Client: A lysine stands on a helix in the middle of this site, with aromatic side chains nearby. The target is a RelE/ParE family toxin from a type II toxin-antitoxin system, and the binder is an antibody Fv.

Target sequence: MKFDFHEEAEKEFFATIEYYEECQIGLGLRFSKEVYATIQRICEYPHAWSQIDPKTRRCLTTRFPYGILYRITENKILIMAVMNLFRKPGYWKNR

Starting binder: VH: EVKLVESGGGLVKPGGSLKLSCAASGFNFRFNFFSWVRQTPEKRLEWVVSILFSGLAYYLDSVKGRFTVSRDNARNILYLQMTSLRSEDTAMYFCARDQIDYDDGSDYMDVWGAGTSVTVSS VL: DVLMTQTPLSLPVSLGDQASISCRSSQTILEDDDDYTLDWFLQKPGQSPKLLIYKVSNRFSGVPDRFSGSGSGTDFTLKISRVEAEDLGVYYCFQSSLTRRTFGGGTKLEIK

A model of the two together, with the target as the first chain:
């Protein structure tokens, strides 16, 4: 199944990459790879992951404290957020 | 068909500049990252730079500050702007797609272009 | 930087022979760390390098099963069980660790 990013989710993802790279050289690369691995799991098994509201599901990254929030639209996955799990939920609902 | 085509190589004097291009087709350019790799006249291979889909890049130490990689996602073109060129930069320059194996998280350069030649000589 | 040393520099063979190429890294490559990989490439005359093996032992799509990779720590080996004419060329090992990526110096596989 194909995927795309909501514009605000992509901005969030890129900003998080920069954040991790500032913490340690190469950490942004590691984060990037893990997010894409998580998206691949979503694309292979779109309905296997926890539903957090009627339209939105969440798949967790493995080594970083993030959830990848997505919706299934037509025949593709739309990534709604790359969410830090320590952040207050709900900011993505208006997307 | 996945394809990468380099261009922009040539002969340039030390201290000069060149901009290489890598035109990509047959895959989703936006969601891939890429590398430039060069091969010296002695046939040594040397990784030069990798660029993520976000634009974050990692450079070989000897080219930092002189080379800048960039990507145009709308036109599916990868660029390498080279400045302050030195004789040791003489090489065939390849672009390569870095693929991520989502089963184990490893990455590998699975598709390469044919290369473009850069000669830095007085 | 991680240095990758290949031996031998030149490996003359007869067709049908088994061939073995060694790659040694200056630093330990941990197999269970996804940030560290060891790959093998073949470059035939007049061509760009082509991926053969990634992450030590995984054959890339379309690579014949006579190619196998193994190793751990600092010592890695590429084996060709029965050399064919299409296997001739220069073999490079390649290490990638986060932001540092290094090729070995190459091993030329050629006819005796």
């Amino acid at each position: 199944m194909k995927f795309d990013f909501h514009e605000e989710a992509e901005k969030e993802f890129f900003a998080t990459i920069e954040y991790y790279e500032e913490c340690q050289i190469g950490l942004g690369l590691r984060f990037s790879k893990e997010v894409y691995a998580t998206i691949q799991r979503i694309c292979e098994y779109p309905h296997a992951w926890s539903q957090i509201d009627p339209k939105t599901r969440r798949c967790l990254t493995t080594r970083f404290p993030y959830g990848i929030l997505y919706r299934i639209t037509e025949n593709k996955i739309l990534i709604m957020a790359v969410m830090n799990l320590f952040r207050k939920p709900g900011y993505w609902k208006n997307r | 068909e996945v394809k990468l085509v380099e261009s922009g190589g040539g002969l340039v004097k030390p201290g000069g500049s060149l901009k290489l291009s890598c035109a990509a087709s047959g895959f989703n350019f936006r969601f891939n990252f890429f590398s430039w790799v060069r091969q010296t006249p002695e046939k040594r291979l040397e990784w030069v730079v990798s660029i993520l889909f976000s634009g974050l890049a990692y450079y070989l130490d000897s080219v930092k500050g002189r080379f800048t990689v960039s990507r145009d996602n709308a036109r599916n073109i990868l660029y390498l702007q080279m400045t302050s060129l030195r004789s040791e930069d003489t090489a065939m320059y390849f672009c390569a797609r870095d693929q991520i194996d989502y089963d184990d998280g490893s990455d590998y350069m699975d598709v390469w272009g044919a290369g473009t030649s850069v000669t830095v000589s007085s | 930087d991680v240095l990758m040393t290949q031996t031998p520099l030149s490996l003359p063979v007869s067709l049908g022979d088994q061939a073995s190429i060694s790659c040694r890294s200056s630093q330990t490559i941990l197999e269970d760390d996804d940030d560290y990989t060891l790959d093998w490439f073949l470059q035939k005359p007049g061509q760009s390098p082509k991926l053969l093996i990634y992450k030590v032992s995984n054959r890339f799509s379309g690579v014949p099963d006579r190619f196998s990779g193994s190793g751990s720590g600092t010592d890695f080996t590429l084996k060709i069980s029965r050399v064919e004419a299409e296997d001739l060329g220069v073999y490079y090992c390649f290490q990638s660790s986060l932001t540092r990526r290094t090729f070995g110096g190459g091993t030329k596989l050629e006819i005796k």

How do they meet?

Consultant: All structures and binding effects here are computed, not measured. HC and LC mark the binder's heavy and light chains, each numbered sequentially, and residues without either label are the target's.

That lysine, Lys33, lies against HC Phe33 and HC Ile100 and forms a salt bridge with HC Asp107. HC Phe31 and HC Phe53 cover an aromatic patch that includes Phe3, Phe5, Phe13 and Tyr36, while HC Tyr58 hydrogen bonds to Glu21. LC Asp34 pairs with Arg63, and LC Asp35 with Arg30. Each design is compared with the reference, the best one so far.

Client: Does HC Leu56Gln enhance binding?

Consultant: No, it greatly reduces predicted binding. In CDR-H2, HC Leu56 rests against Glu21 on a target helix. Glutamine makes that surface more polar, but the variant has no reliable modelled pose, so contacts cannot explain the size of the loss. The starting design remains the reference.

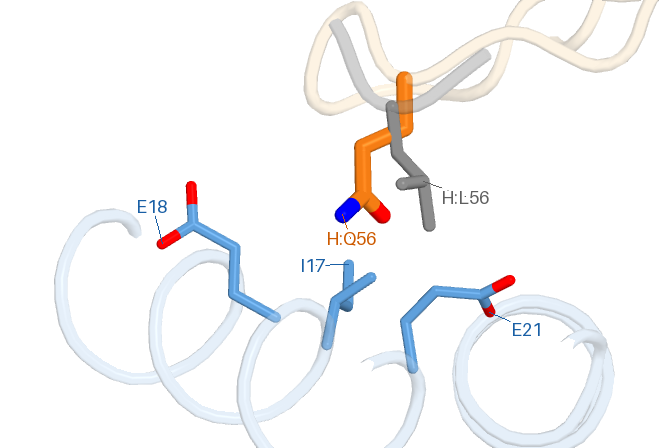
HC Leu56Gln near Ile17, Glu18 and Glu21, with the old side chain gray, the new one orange and target residues blue. The close-ups each come from a single predicted structure, whose polar contacts are dashed; the description keeps to bonds found in a majority of the models.

Client: What's the binding outcome of HC Leu52Ile with HC Gly105Ala?

Consultant: A predicted improvement. In CDR-H2, HC Leu52 sits against Leu29, whereas isoleucine only grazes Ile17, Leu29 and Ser32. In CDR-H3, HC Gly105 hardly reaches Lys33, but alanine settles against it, and a methyl group plausibly suits the lysine's hydrocarbon stem. The backbone of HC Phe31 also gains a hydrogen bond to Tyr36. Neither substitution can be credited alone, and both enter the reference.

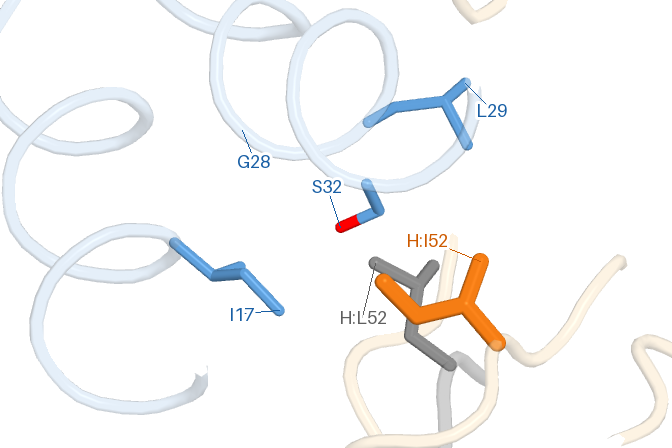
HC Leu52Ile beside Ile17, Gly28, Leu29 and Ser32.

Client: Does HC Phe31Trp bring about stronger binding than the reference?

Consultant: Yes, stronger binding is predicted. This CDR-H1 phenylalanine contacts Phe3, Asp4 and Phe5. Tryptophan keeps the strand residues Phe3 and Phe5 and extends to the helix residues Glu10, Phe13 and Phe14. Its larger ring system probably covers the aromatic patch more fully, outweighing the loss of the backbone hydrogen bond to Tyr36 and of HC Arg30's salt bridge with Asp4. The substitution is carried forward.

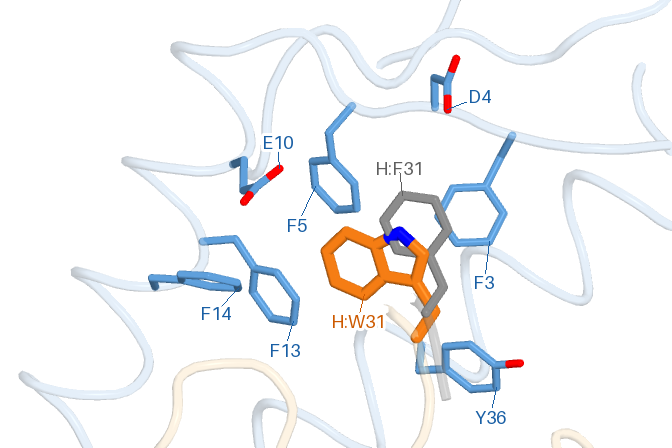
HC Phe31Trp among Phe3, Asp4, Phe5, Glu10, Phe13, Phe14 and Tyr36.

Client: Which direction does binding move with HC Tyr58Phe?

Consultant: Nowhere; the prediction stays flat. Removing the hydroxyl from this CDR-H2 residue costs the hydrogen bond to Glu21 and the contact with Gly26, but the ring still lies against Glu21 and Leu29. That suggests the hydrogen bond contributes little overall. The reference keeps tyrosine.

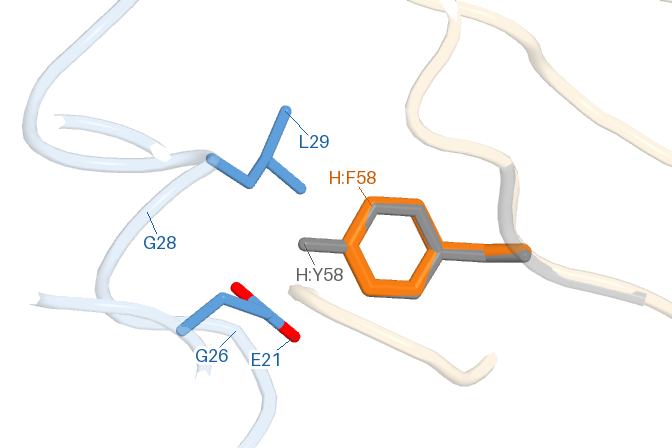
HC Tyr58Phe beside Glu21, Gly26, Gly28 and Leu29.

Client: Would HC Phe33Asp with HC Ala105Glu disrupt binding?

Consultant: Yes, predicted binding is severely disrupted. HC Phe33, in CDR-H1, covers Leu29, Ser32 and Lys33, and HC Ala105 also leans on Lys33. Neither acidic replacement keeps a stable contact with the target. Acids might seem natural partners for a lysine, but here they apparently remove nonpolar packing without supplying a salt bridge. Their separate effects are unknown, and both are dropped.

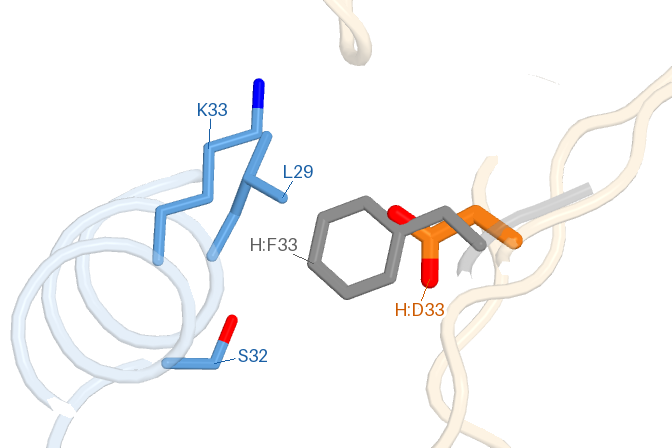
HC Phe33Asp near Leu29, Ser32 and Lys33.

Client: Say what HC Tyr58Ser does to the interaction.

Consultant: It loosens the modelled interaction. Tyrosine spans Glu21, Gly26 and Leu29, while serine just brushes Leu29. Since phenylalanine is tolerated here and a small hydroxyl-bearing side chain is not, the ring seems to be what matters. Tyrosine stays.

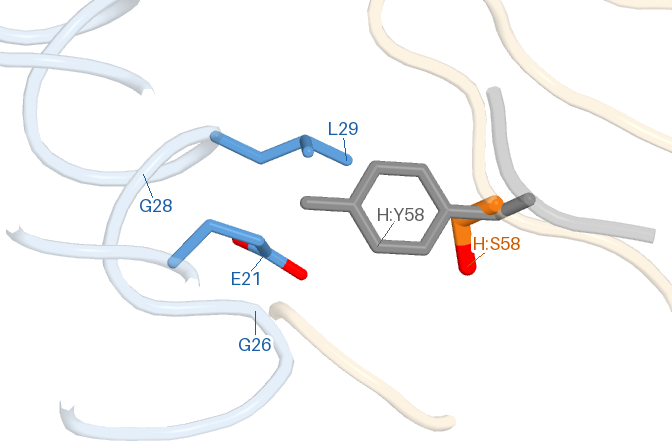
HC Tyr58Ser beside Glu21, Gly26, Gly28 and Leu29.

Client: Does the variant with HC Leu56Lys and LC Leu98Gln enhance binding?

Consultant: No, predicted binding is essentially unaltered. Lysine rests against Glu21 as leucine does. In CDR-L3, LC Leu98 contacts the loop residue Gly26, while glutamine finds no lasting partner. That contact may be dispensable, though the paired substitutions could mask each other. Neither is kept.

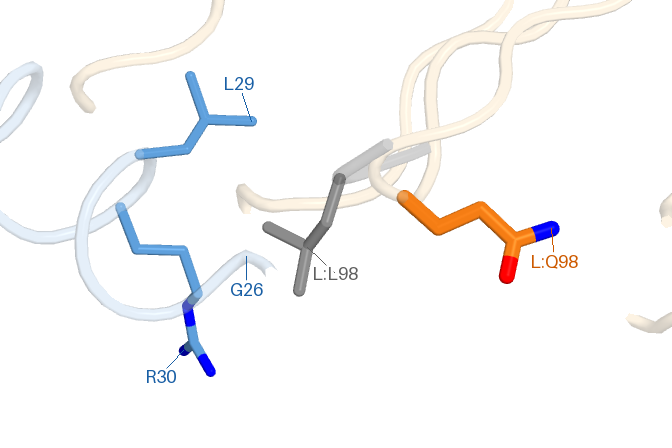
LC Leu98Gln near Gly26, Leu29 and Arg30.

Client: What's the binding outcome of HC Phe33Leu?

Consultant: No meaningful shift in the prediction. Leucine gives up Leu29 and Ser32 but holds on to Lys33, and HC Ile52 picks up Ile17. A nonpolar side chain against the lysine appears to be enough, aromatic or not. The reference retains phenylalanine.

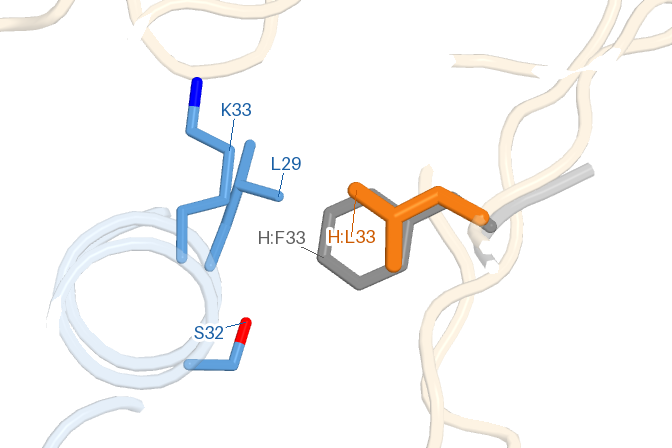
HC Phe33Leu near Leu29, Ser32 and Lys33.

Client: Does HC Ile100Val bring about stronger binding?

Consultant: No; computed binding matches the reference. Valine is a carbon shorter, yet it meets Lys33 and Tyr36 just as this CDR-H3 isoleucine does. The extra carbon seems unnecessary, but with nothing gained, isoleucine stays.

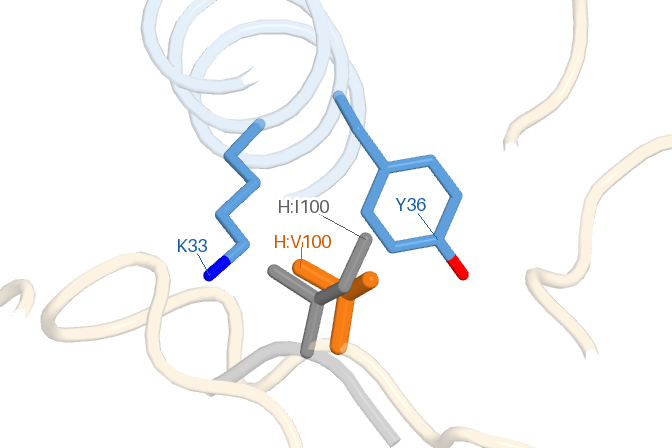
HC Ile100Val against Lys33 and Tyr36.

Client: Which direction does binding move with HC Ile100Met?

Consultant: It stays level in the prediction. The longer, unbranched methionine also reaches Lys33 and Tyr36. Nearby, HC Trp31 and HC Tyr102 gain contact with Tyr36, while HC Trp31 loses Glu10 and HC Ala105 loses Lys33. The position seems to accept varied hydrophobic shapes, and the reference is unchanged.

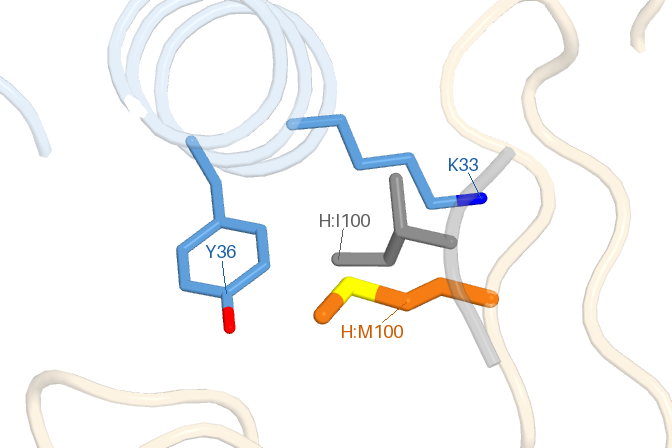
HC Ile100Met against Lys33 and Tyr36.

Client: Would HC Tyr58Thr with HC Asp107Tyr disrupt binding?

Consultant: Yes, a large loss of binding is predicted. The design removes both the ring lying over Glu21 and Leu29 and the CDR-H3 acid that pairs with Lys33. No dependable pose emerges, so the new contacts are unknown. The serine result makes the missing ring a plausible contributor, but HC Asp107Tyr may matter too. Neither is carried forward.

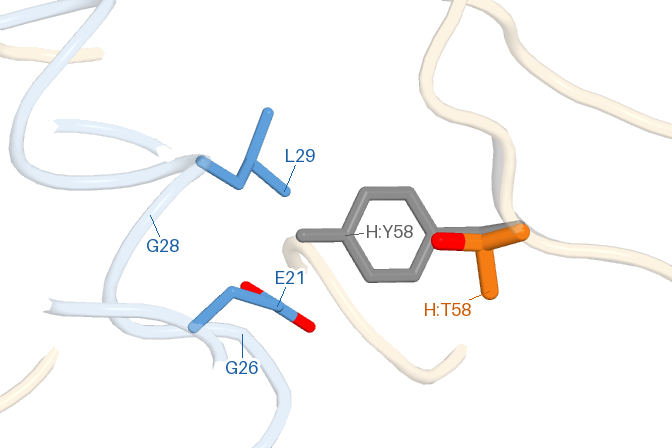
HC Tyr58Thr, overlaid on the earlier design's pose, near Glu21, Gly26, Gly28 and Leu29.

Client: Say what LC Glu31Pro does to the interaction.

Consultant: Nothing notable; the modelled interaction holds. Neither residue at this CDR-L1 position has a persistent target contact, which probably explains why losing a charge and constraining the backbone matter so little. The reference keeps glutamate.

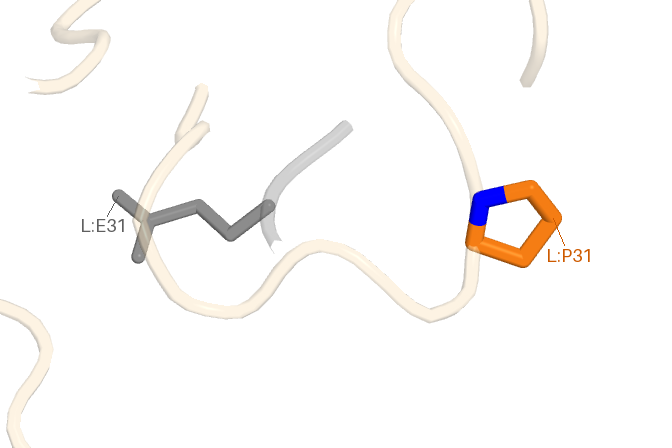
LC Glu31Pro, with the old binder overlaid on the new pose and no target residue close enough to draw.

Client: Does HC Phe53Met enhance binding?

Consultant: Yes, it enhances predicted binding. This CDR-H2 phenylalanine touches Phe13, Phe14, Ser32 and Tyr36, and methionine keeps all but Tyr36. Around it, HC Phe33 takes up Tyr36, HC Ile100 gains Ala37, and HC Ile52 moves from Leu29 to Ile17, although HC Trp31 loses Phe13. A flexible hydrophobic chain may fit among these rings more easily than another rigid ring, letting its neighbors settle. This design becomes the reference.

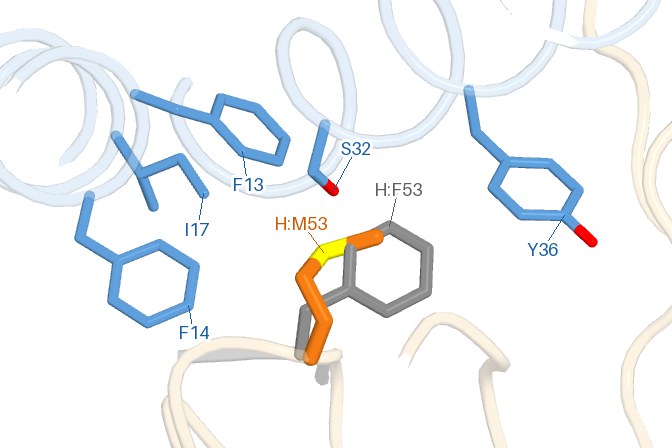
HC Phe53Met among Phe13, Phe14, Ile17, Ser32 and Tyr36.

Client: What's the binding outcome of LC Leu98Gln on its own?

Consultant: No appreciable change is predicted. The side chain trades leucine's contact with Gly26 for one with Arg30. As in the earlier paired design, this position seems not to need a hydrophobic residue. Leucine remains in the reference.

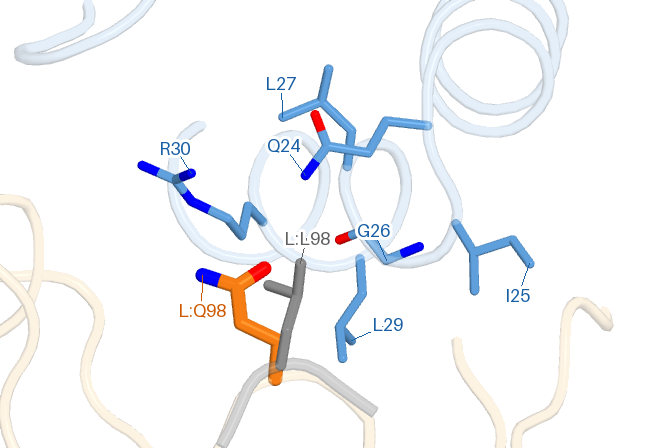
LC Leu98Gln near Gln24, Ile25, Gly26, Leu27, Leu29 and Arg30.

Client: Does HC Phe33Arg with HC Ile100Ser bring about stronger binding?

Consultant: No, predicted binding weakens. Arginine keeps phenylalanine's contact with Lys33 but loses Ser32 and Tyr36, and it brings a positive charge near the lysine. Serine gives up isoleucine's hold on Lys33, Tyr36 and Ala37. A new hydrogen bond from the HC Ala105 backbone to Lys33 does not appear to compensate. Lost hydrophobic cover is a likely cause, though it cannot be assigned to either substitution, and both are discarded.

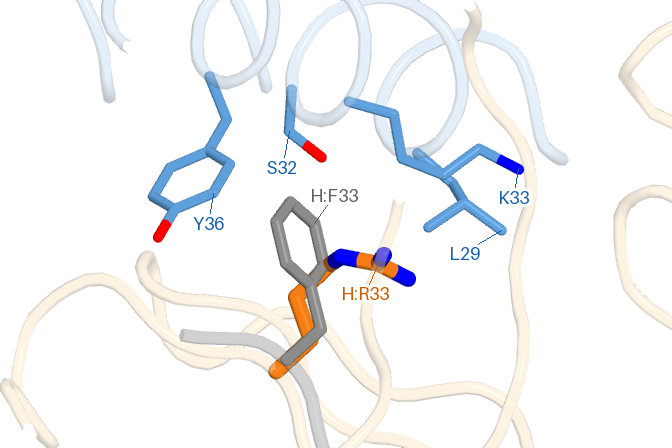
HC Phe33Arg near Leu29, Ser32, Lys33 and Tyr36.

Client: Which direction does binding move with HC Leu56Lys alone?

Consultant: Neither up nor down in the prediction. Lysine again takes leucine's place against Glu21, with no salt bridge appearing. Its hydrocarbon stem may stand in for leucine better than glutamine's shorter one, but that is tentative, because the glutamine design has a different background. Leucine stays.

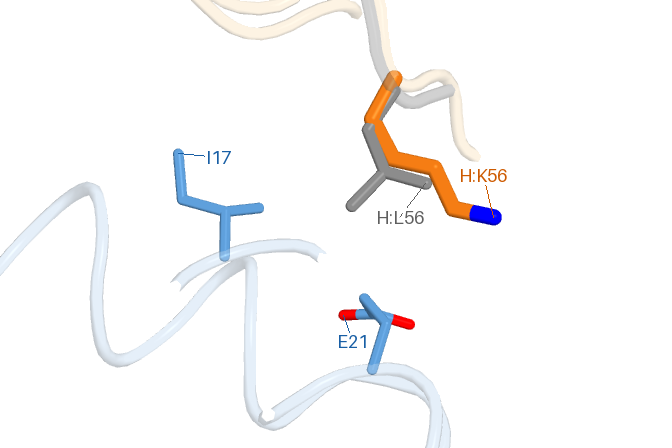
HC Leu56Lys near Ile17 and Glu21.

Client: Which design is best overall?

Consultant: The one combining HC Phe31Trp, HC Leu52Ile, HC Phe53Met and HC Gly105Ala. It is predicted to bind far better than the start, with a confidently modelled interface.

Final binder: VH: EVKLVESGGGLVKPGGSLKLSCAASGFNFRWNFFSWVRQTPEKRLEWVVSIIMSGLAYYLDSVKGRFTVSRDNARNILYLQMTSLRSEDTAMYFCARDQIDYDDASDYMDVWGAGTSVTVSS VL: DVLMTQTPLSLPVSLGDQASISCRSSQTILEDDDDYTLDWFLQKPGQSPKLLIYKVSNRFSGVPDRFSGSGSGTDFTLKISRVEAEDLGVYYCFQSSLTRRTFGGGTKLEIK

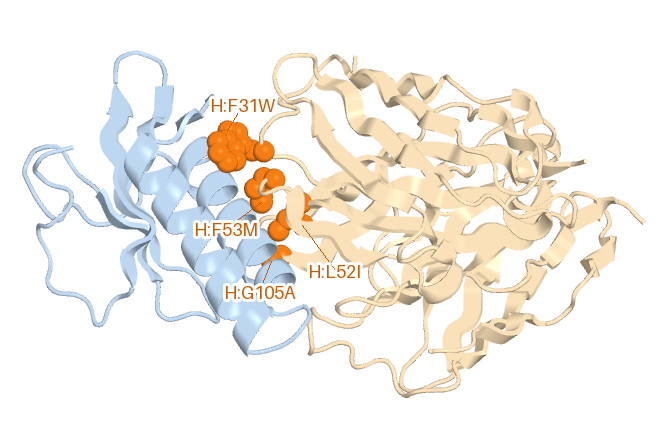
The whole final complex, with the target pale blue, the binder pale orange and the side chains that differ from the start as orange spheres.

Client: What does this target want from a binder?

Consultant: The predictions favor close hydrophobic cover of its aromatic patch: tryptophan at HC 31 across Phe3, Phe5 and Phe14, and flexible methionine at HC 53 against Phe13 and Phe14. They favor an aromatic ring at HC 58 over Glu21 and Leu29, with the hydroxyl optional.

Around Lys33 and Tyr36 they favor nonpolar side chains: phenylalanine or leucine at HC 33, and isoleucine, valine or methionine at HC 100. Isoleucine at HC 52 and alanine at HC 105 are supported as a pair. The final model also has salt bridges from HC Arg30 to Glu10, LC Asp34 to Arg63 and LC Asp35 to Arg30, though their contributions are untested. LC 31 and LC 98 tolerate the substitutions tried, and HC 56 accepts leucine or lysine.

The predictions argue against glutamine at HC 56, a small side chain at HC 58, and combined substitutions that replace the nonpolar cover on Lys33 with charged or small polar residues.